# Side-chain variants of a minibinder against an ACT domain-containing protein

The target was an ACT domain-containing protein from unclassified Acidobacteriota.

Target sequence: MPIVTQFSVALENRPGSLAQACSELAAKAVNIEAIMTPDARGTGMVRLVVNHTDTARKVFEAMGVKFTEEKVLAVRMSDRPGALGRATRKLAENSINIEYAYGSIEKGAPKALIVVAVSNLEKAAALLK

Starting binder sequence: MRELTLEELDAVDFSDSLRSMLDNAAGDLAGFELRAFDMGERVKAVFRDPETGTPYVFLIEKN

The two are predicted to dock like this:
Amino acid sequence: MPIVTQFSVALENRPGSLAQACSELAAKAVNIEAIMTPDARGTGMVRLVVNHTDTARKVFEAMGVKFTEEKVLAVRMSDRPGALGRATRKLAENSINIEYAYGSIEKGAPKALIVVAVSNLEKAAALLK
Amino acid sequence: MRELTLEELDAVDFSDSLRSMLDNAAGDLAGFELRAFDMGERVKAVFRDPETGTPYVFLIEKN
């Protein structure tokens, strides 16, 4: 079961801040695989997972934005059923709480990456391989 | 951002593959409370576990 790096990025609540970050990542050939934006209340952390973690870190550093990194679980979901249900059932059976989950489902992608944040990552990773 | 009824969500023009992925999530999360919001180029679907309040949030691209 892959453990992936999630970035939490503090983007200023002004026009174009997210679009600029996305542009800077794209200019360095970094693809956003999953993203979770905060509610419309203004400031907040944008959560995202990318395909090139070290490059993304350098982009955020060069932009001067505040960010943190943490490890989270990833479940890959295709148009075949059951992947998410199997993962969540196994975690529940072992008393591991899911704090939140998110994914971006885009045209042309054969699988969606579903990020799953859990109360006990080491235990969850051992259970899901 | 406008909340969609379930009938409106069923009518959204997704590609077949993305519709299947959304349907798979709905099946895997059967019994969760589903709310959907039209965000323009994407739909935000939020499945919420009624027992814990845990949100499962998907952004799905429209055709």
């Amino acid at each position: 079961m892959p453990i992936v790096t999630q970035f939490s990025v503090a983007l200023e609540n002004r026009p174009g801040s997210l679009a600029q970050a996305c542009s800077e990542l794209a200019a360095k050939a970094v693809n956003i695989e999953a993203i979770m934006t905060p509610d419309a209340r203004g400031t907040g952390m944008v959560r995202l997972v990318v395909n090139h973690t070290d490059t993304a870190r350098k982009v955020f550093e060069a932009m001067g934005v505040k960010f943190t990194e943490e490890k989270v679980l990833a479940v890959r979901m295709s148009d075949r059923p059951g992947a998410l249900g199997r993962a969540t059932r196994k975690l529940a059976e072992n008393s591991i709480n899911i704090e939140y989950a998110y994914g971006s489902i885009e045209k042309g992608a054969p699988k969606a990456l579903i990020v799953v944040a859990v109360s006990n990552l080491e235990k969850a990773a051992a259970l899901l391989k | 951002m406008r909340e969609l009824t379930l009938e409106e969500l069923d009518a959204v023009d997704f590609s077949d593959s993305l519709r299947s992925m959304l349907d798979n999530a709905a099946g895997d999360l059967a019994g969760f409370e589903l709310r959907a919001f039209d965000m323009g180029e994407r739909v935000k679907a939020v499945f919420r576990d009624p027992e814990t309040g845990t949100p499962y949030v998907f952004l799905i691209e429209k055709n």

None of these binders was made or assayed, and all structures and effects on binding are computed predictions.

## Helix 2 and the ends of strand 3

The first variant combined N to R at position 24 with A to V at position 36, and ranked lower than the starting design, which remained the parent. In binder helix 2, N24 had hydrogen-bonded to the backbone of target S78, D79 and R80. Arginine lost these bonds and kept only the packing against target P81. Position 36, in strand 1, made no lasting target contact as either residue, although the two effects were not separated.

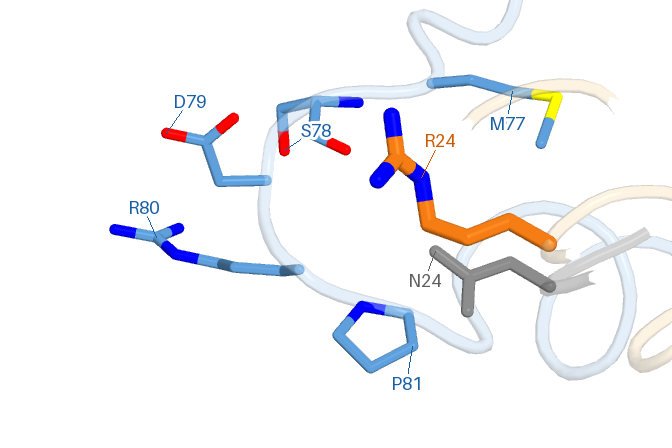
N to R at position 24 beside target M77 to P81, with the old side chain in gray, the new one in orange and target residues in blue. Only one of the repeated predictions is pictured each time, with dashes for its possible hydrogen bonds; the text goes by what most predictions agree on, which may be fewer bonds.

Pairing D to Y at position 28 with E to Q at position 61 greatly reduced predicted binding. In the parent, D28 of helix 2 hydrogen-bonded to the backbone of target L84 and G85, while E61 of strand 3 lay along target I105 to K107. The variant could not be placed reliably on the target, so its contacts offered no explanation.

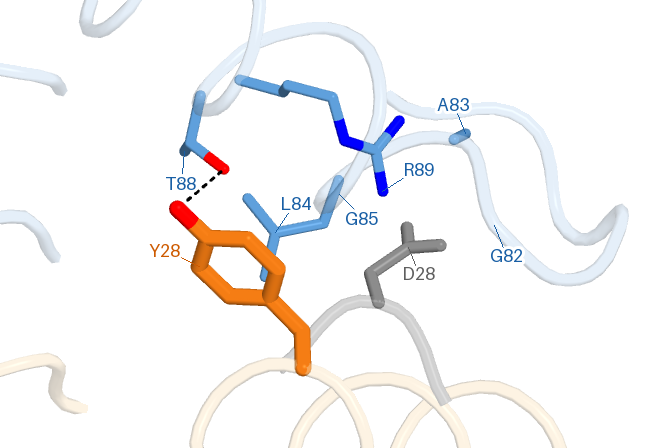
D to Y at position 28, near target G82, L84 and G85.

A to I at position 25 was predicted to bind more tightly and became the parent. Alanine in helix 2 had scarcely reached target M77, whereas isoleucine packed against it, probably filling a hydrophobic gap. Binder K44 also gained hydrogen bonds to the backbone of target T37 and P38, although helix 2 lost some contacts with target S78 to R80.

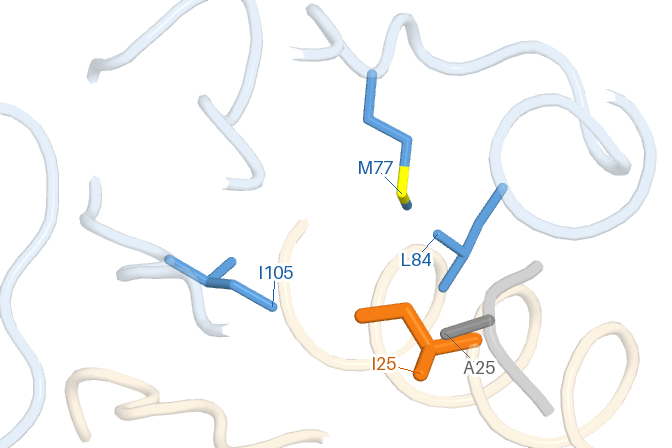
A to I at position 25, with target M77, L84 and I105.

T to W at position 54 was expected to reduce affinity sharply. In strand 3, threonine had rested against target I98 and hydrogen-bonded to its backbone. No dependable complex emerged with tryptophan, whose large ring may not fit a site that suits a small polar side chain.

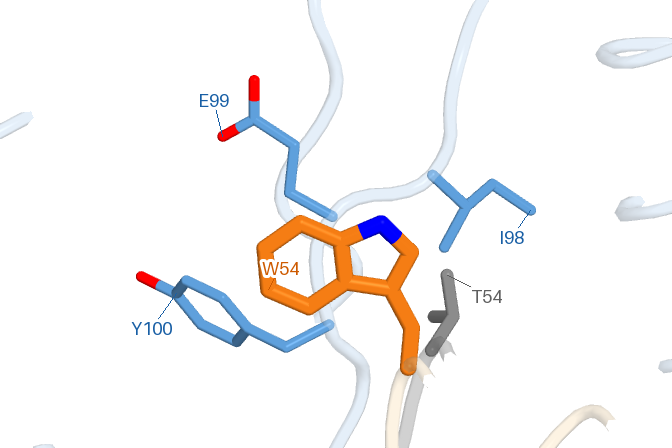
T to W at position 54, beside target I98, E99 and Y100.

With N to M at position 24, predicted binding was reduced. In this parent, N24 simply lay against target P81. Methionine kept that contact and reached target M77, but binder I25 lost its own contact with M77, suggesting that the longer side chain competed with its neighbour.

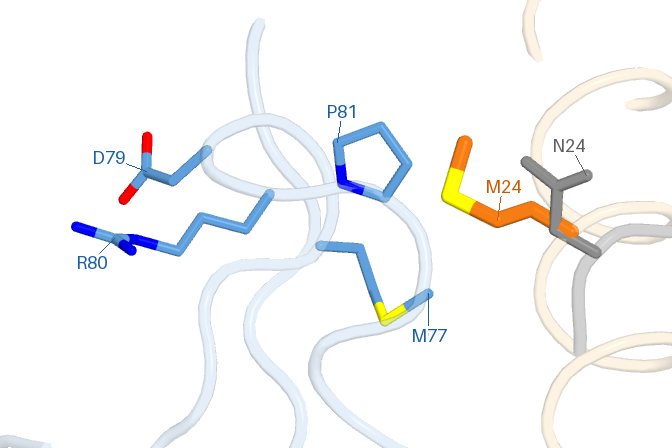
N to M at position 24, with target M77, D79, R80 and P81.

## Around target E106 and K107

A variant carrying R to A at position 42 and E to Y at position 61 ranked lower. Alanine removed the salt bridge from binder strand 2 to target E106. Tyrosine kept the backbone pairing with target I105 and removed a negative charge near E106, but lost the contacts with target K107. Either loss could have contributed.

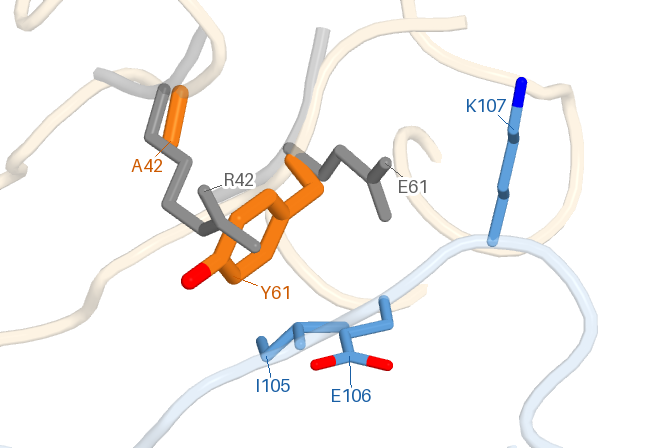
E to Y at position 61 and R to A at position 42, near target I105, E106 and K107.

Changing N to Y at position 63 gave a variant predicted to bind more weakly. The binder's terminal residue only grazed target K107 in both forms, so the contacts did not explain the result.

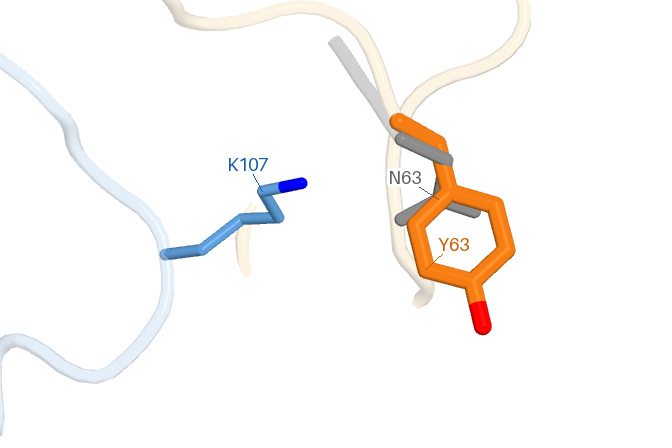
N to Y at position 63, beside target K107.

## The target surface beneath helix 2 and strand 3

Together, M to Y at position 21 and Y to F at position 56 improved predicted binding, and both were carried forward. Binder M21 had touched only target I105. Tyrosine added packing against target M77, S78, D79 and A112, with hydrogen bonds to the backbone of M77, D79 and A112. In strand 3, F56 retained the contacts with target T88, I98 and A101 and added L84, a largely nonpolar setting that plausibly suits a ring without a hydroxyl. Neither mutation was examined alone.

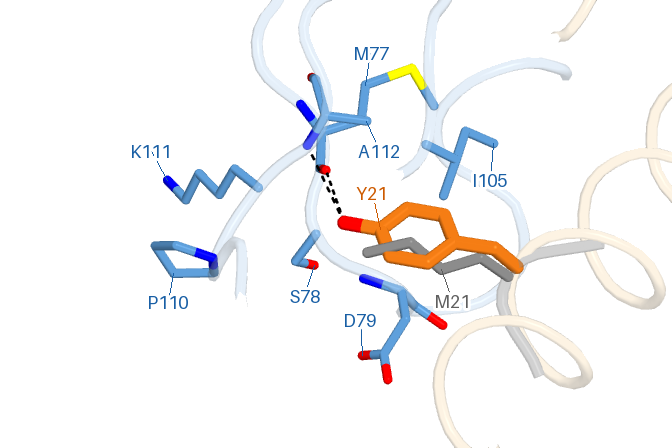
M to Y at position 21, among target M77, S78, D79, I105 and A112.

D to M at position 28, made with L to I at position 59, ranked far lower. The parent's D28 had hydrogen-bonded to the backbone of target G82, L84 and G85, and its L59 had paired through the main chain with target G103 and I105. The variant had no trustworthy bound arrangement, and the drop could not be assigned to either mutation.

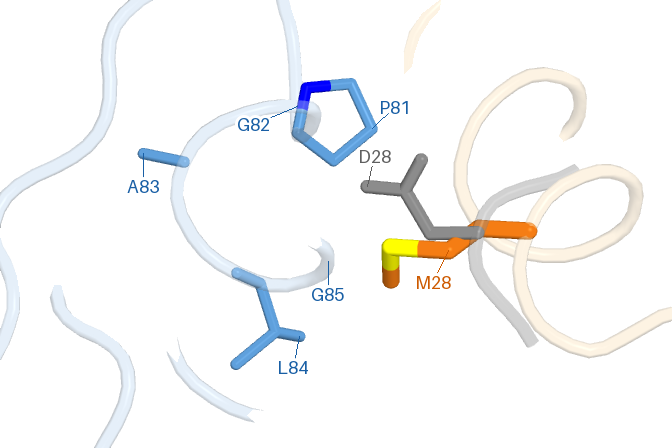
D to M at position 28, next to target P81 to G85.

On its own, D to S at position 28 was expected to reduce affinity greatly. Serine lost the hydrogen bonds to target G82, L84 and G85 and hardly reached these residues. They lie where a target helix begins and backbone NH groups are typically exposed, so aspartate probably capped the helix with a reach and negative charge that serine lacks.

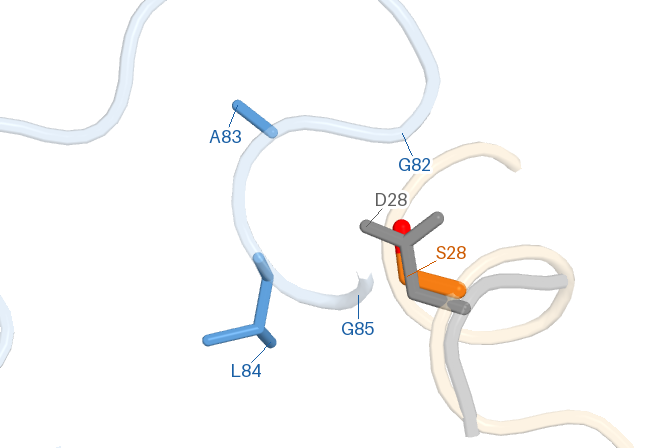
D to S at position 28, with target G82, A83, L84 and G85.

Predicted binding fell with E to I at position 61. Isoleucine preserved the main-chain pairing with target I105 and lay against E106 and K107, but the hydrogen bond to the K107 backbone disappeared, as did the contact of binder L18 with K107. Those interactions apparently outweighed any repulsion between the glutamate and target E106.

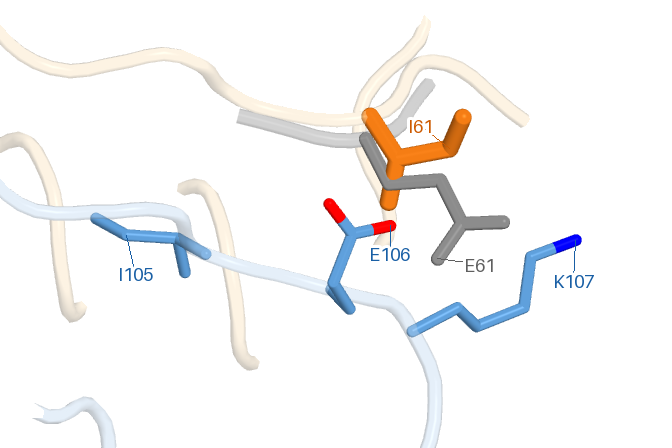
E to I at position 61, along target I105, E106 and K107.

## Helix 2 and the target loops bearing D79 and K107

S to T at position 20 left predicted binding essentially unchanged, and the parent was retained. Both short hydroxyl side chains only brushed target D79.

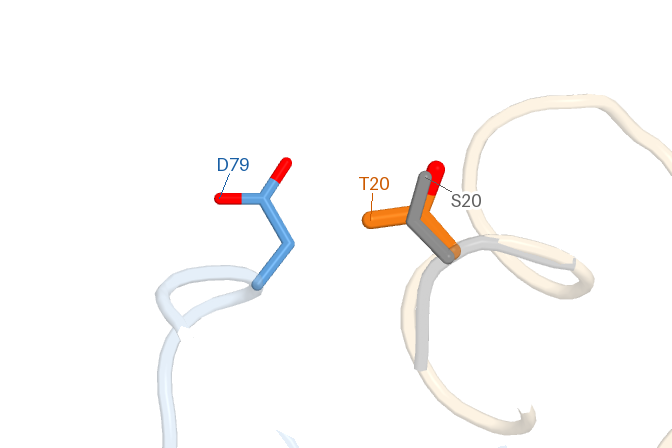
S to T at position 20, opposite target D79.

The variant with N to K at position 24 was predicted to bind much more weakly. Lysine touched target M77 but gave up the hydrogen bond to the D79 backbone and the packing against P81. Binder Y21 also lost contacts with target M77, S78 and D79. Like arginine and methionine, lysine may have been too long to sit closely against this loop.

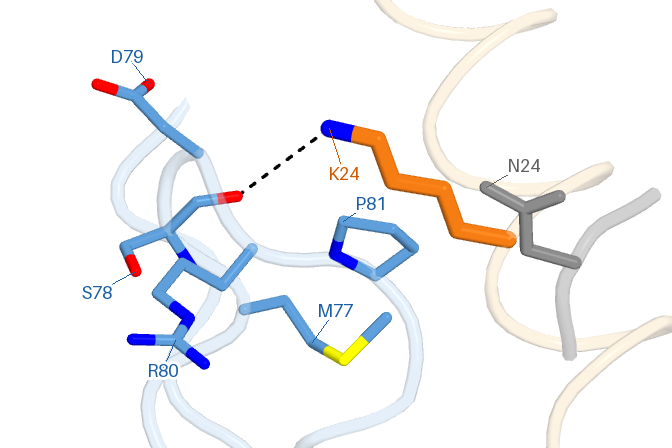
N to K at position 24, beside target M77 to P81.

S to R at position 20 was expected to enhance affinity and was adopted into the parent. Where serine had fallen short, arginine lay against target D79 and formed a salt bridge with it, and binder S17 gained a hydrogen bond to the same residue. Length and positive charge likely supplied what threonine could not.

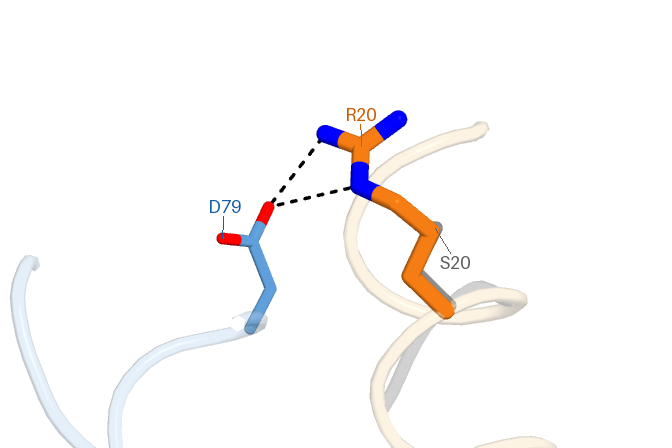
S to R at position 20, opposite target D79.

Combining L to P at position 18 with Y to M at position 21 gave a variant that ranked higher and became the parent. Proline kept leucine's contacts with target I105 and K107 but not E106. Methionine gave up tyrosine's hydrogen bonds and its contact with target A112, while still packing against M77, S78, D79 and I105 and adding K111. Proline is often tolerated near the start of a helix and may have stiffened this one, but the individual contributions were unresolved.

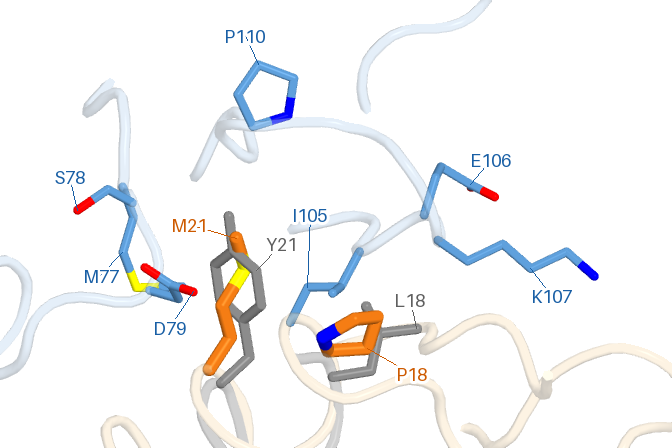
Y to M at position 21 and L to P at position 18, with target M77 to D79 and I105 to K107.

P to Y at position 18 strongly reduced predicted binding. Tyrosine added packing against target E106 and hydrogen bonds to the backbone of E106 and K107. However, binder M21 lost its contact with target K111, and binder N24 its hydrogen bond to target R80. The bulky ring may have shifted helix 2, although the contacts did not account for so large a drop.

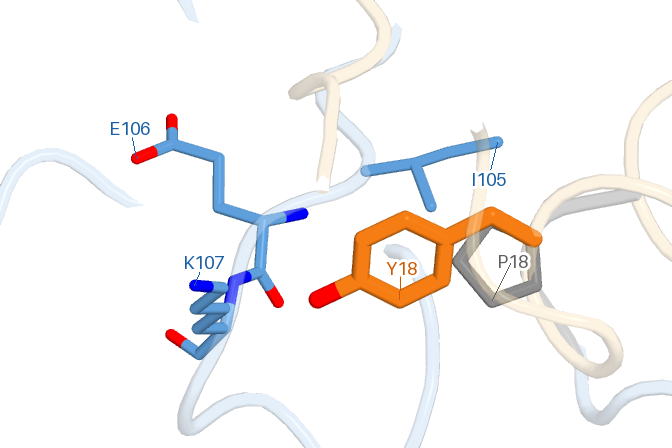
P to Y at position 18, beside target I105, E106 and K107.

S to Q at position 17 with R to Q at position 42 ranked about level with the parent, and neither was kept. Binder Q17 exchanged the hydrogen bond to target D79 for bonds to the backbone of A109 and P110. Binder Q42 lost the salt bridge to target E106, while binder E61 no longer lay close to that like charge. These changes may have offset one another, or each may have mattered little.

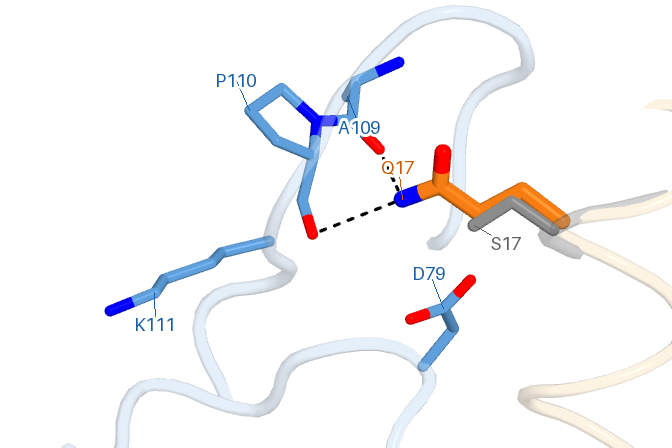
S to Q at position 17, with target D79, A109, P110 and K111.

## The interface as a whole

The best design ranked far higher than the start and had a confidently predicted interface. It carried L to P at position 18, S to R at position 20, A to I at position 25 and Y to F at position 56, with position 21 back at methionine.

Final binder sequence: MRELTLEELDAVDFSDSPRRMLDNIAGDLAGFELRAFDMGERVKAVFRDPETGTPFVFLIEKN

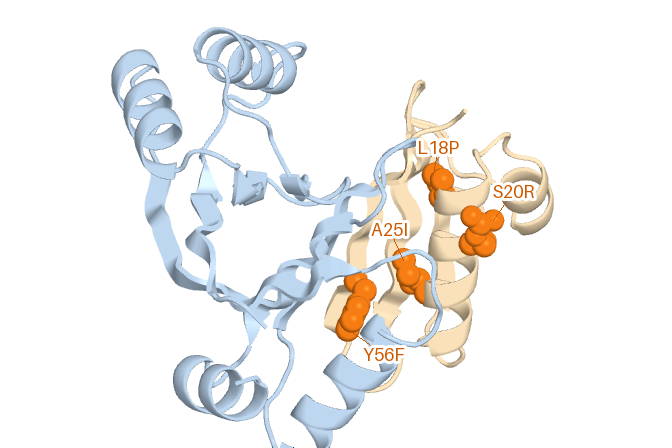
The final complex, with the target in pale blue, the binder in pale orange and side chains that differ from the start as orange spheres.

The predictions favored a binder that engaged this target with both a strand and a helix. In strand 3, P55, V57, L59 and E61 paired through the backbone with target A101, G103 and I105. The preferred side chains there were a small polar threonine at 54, an aromatic ring at 56 and a glutamate at 61 able to bond to the target K107 backbone.

In helix 2, the predictions favored aspartate at 28 against the start of the target helix, compact asparagine at 24 against the loop before it, hydrophobic isoleucine at 25 on target M77, and a long cationic arginine at 20 facing target D79. Proline at 18 and methionine at 21 were favored as a pair. The predictions argued against long side chains at 24, replacement of the aspartate at 28, and bulky aromatics at 18, 54 or 63. Added contacts alone were a poor guide, since several variants made new ones while losing established ones nearby and ranked lower.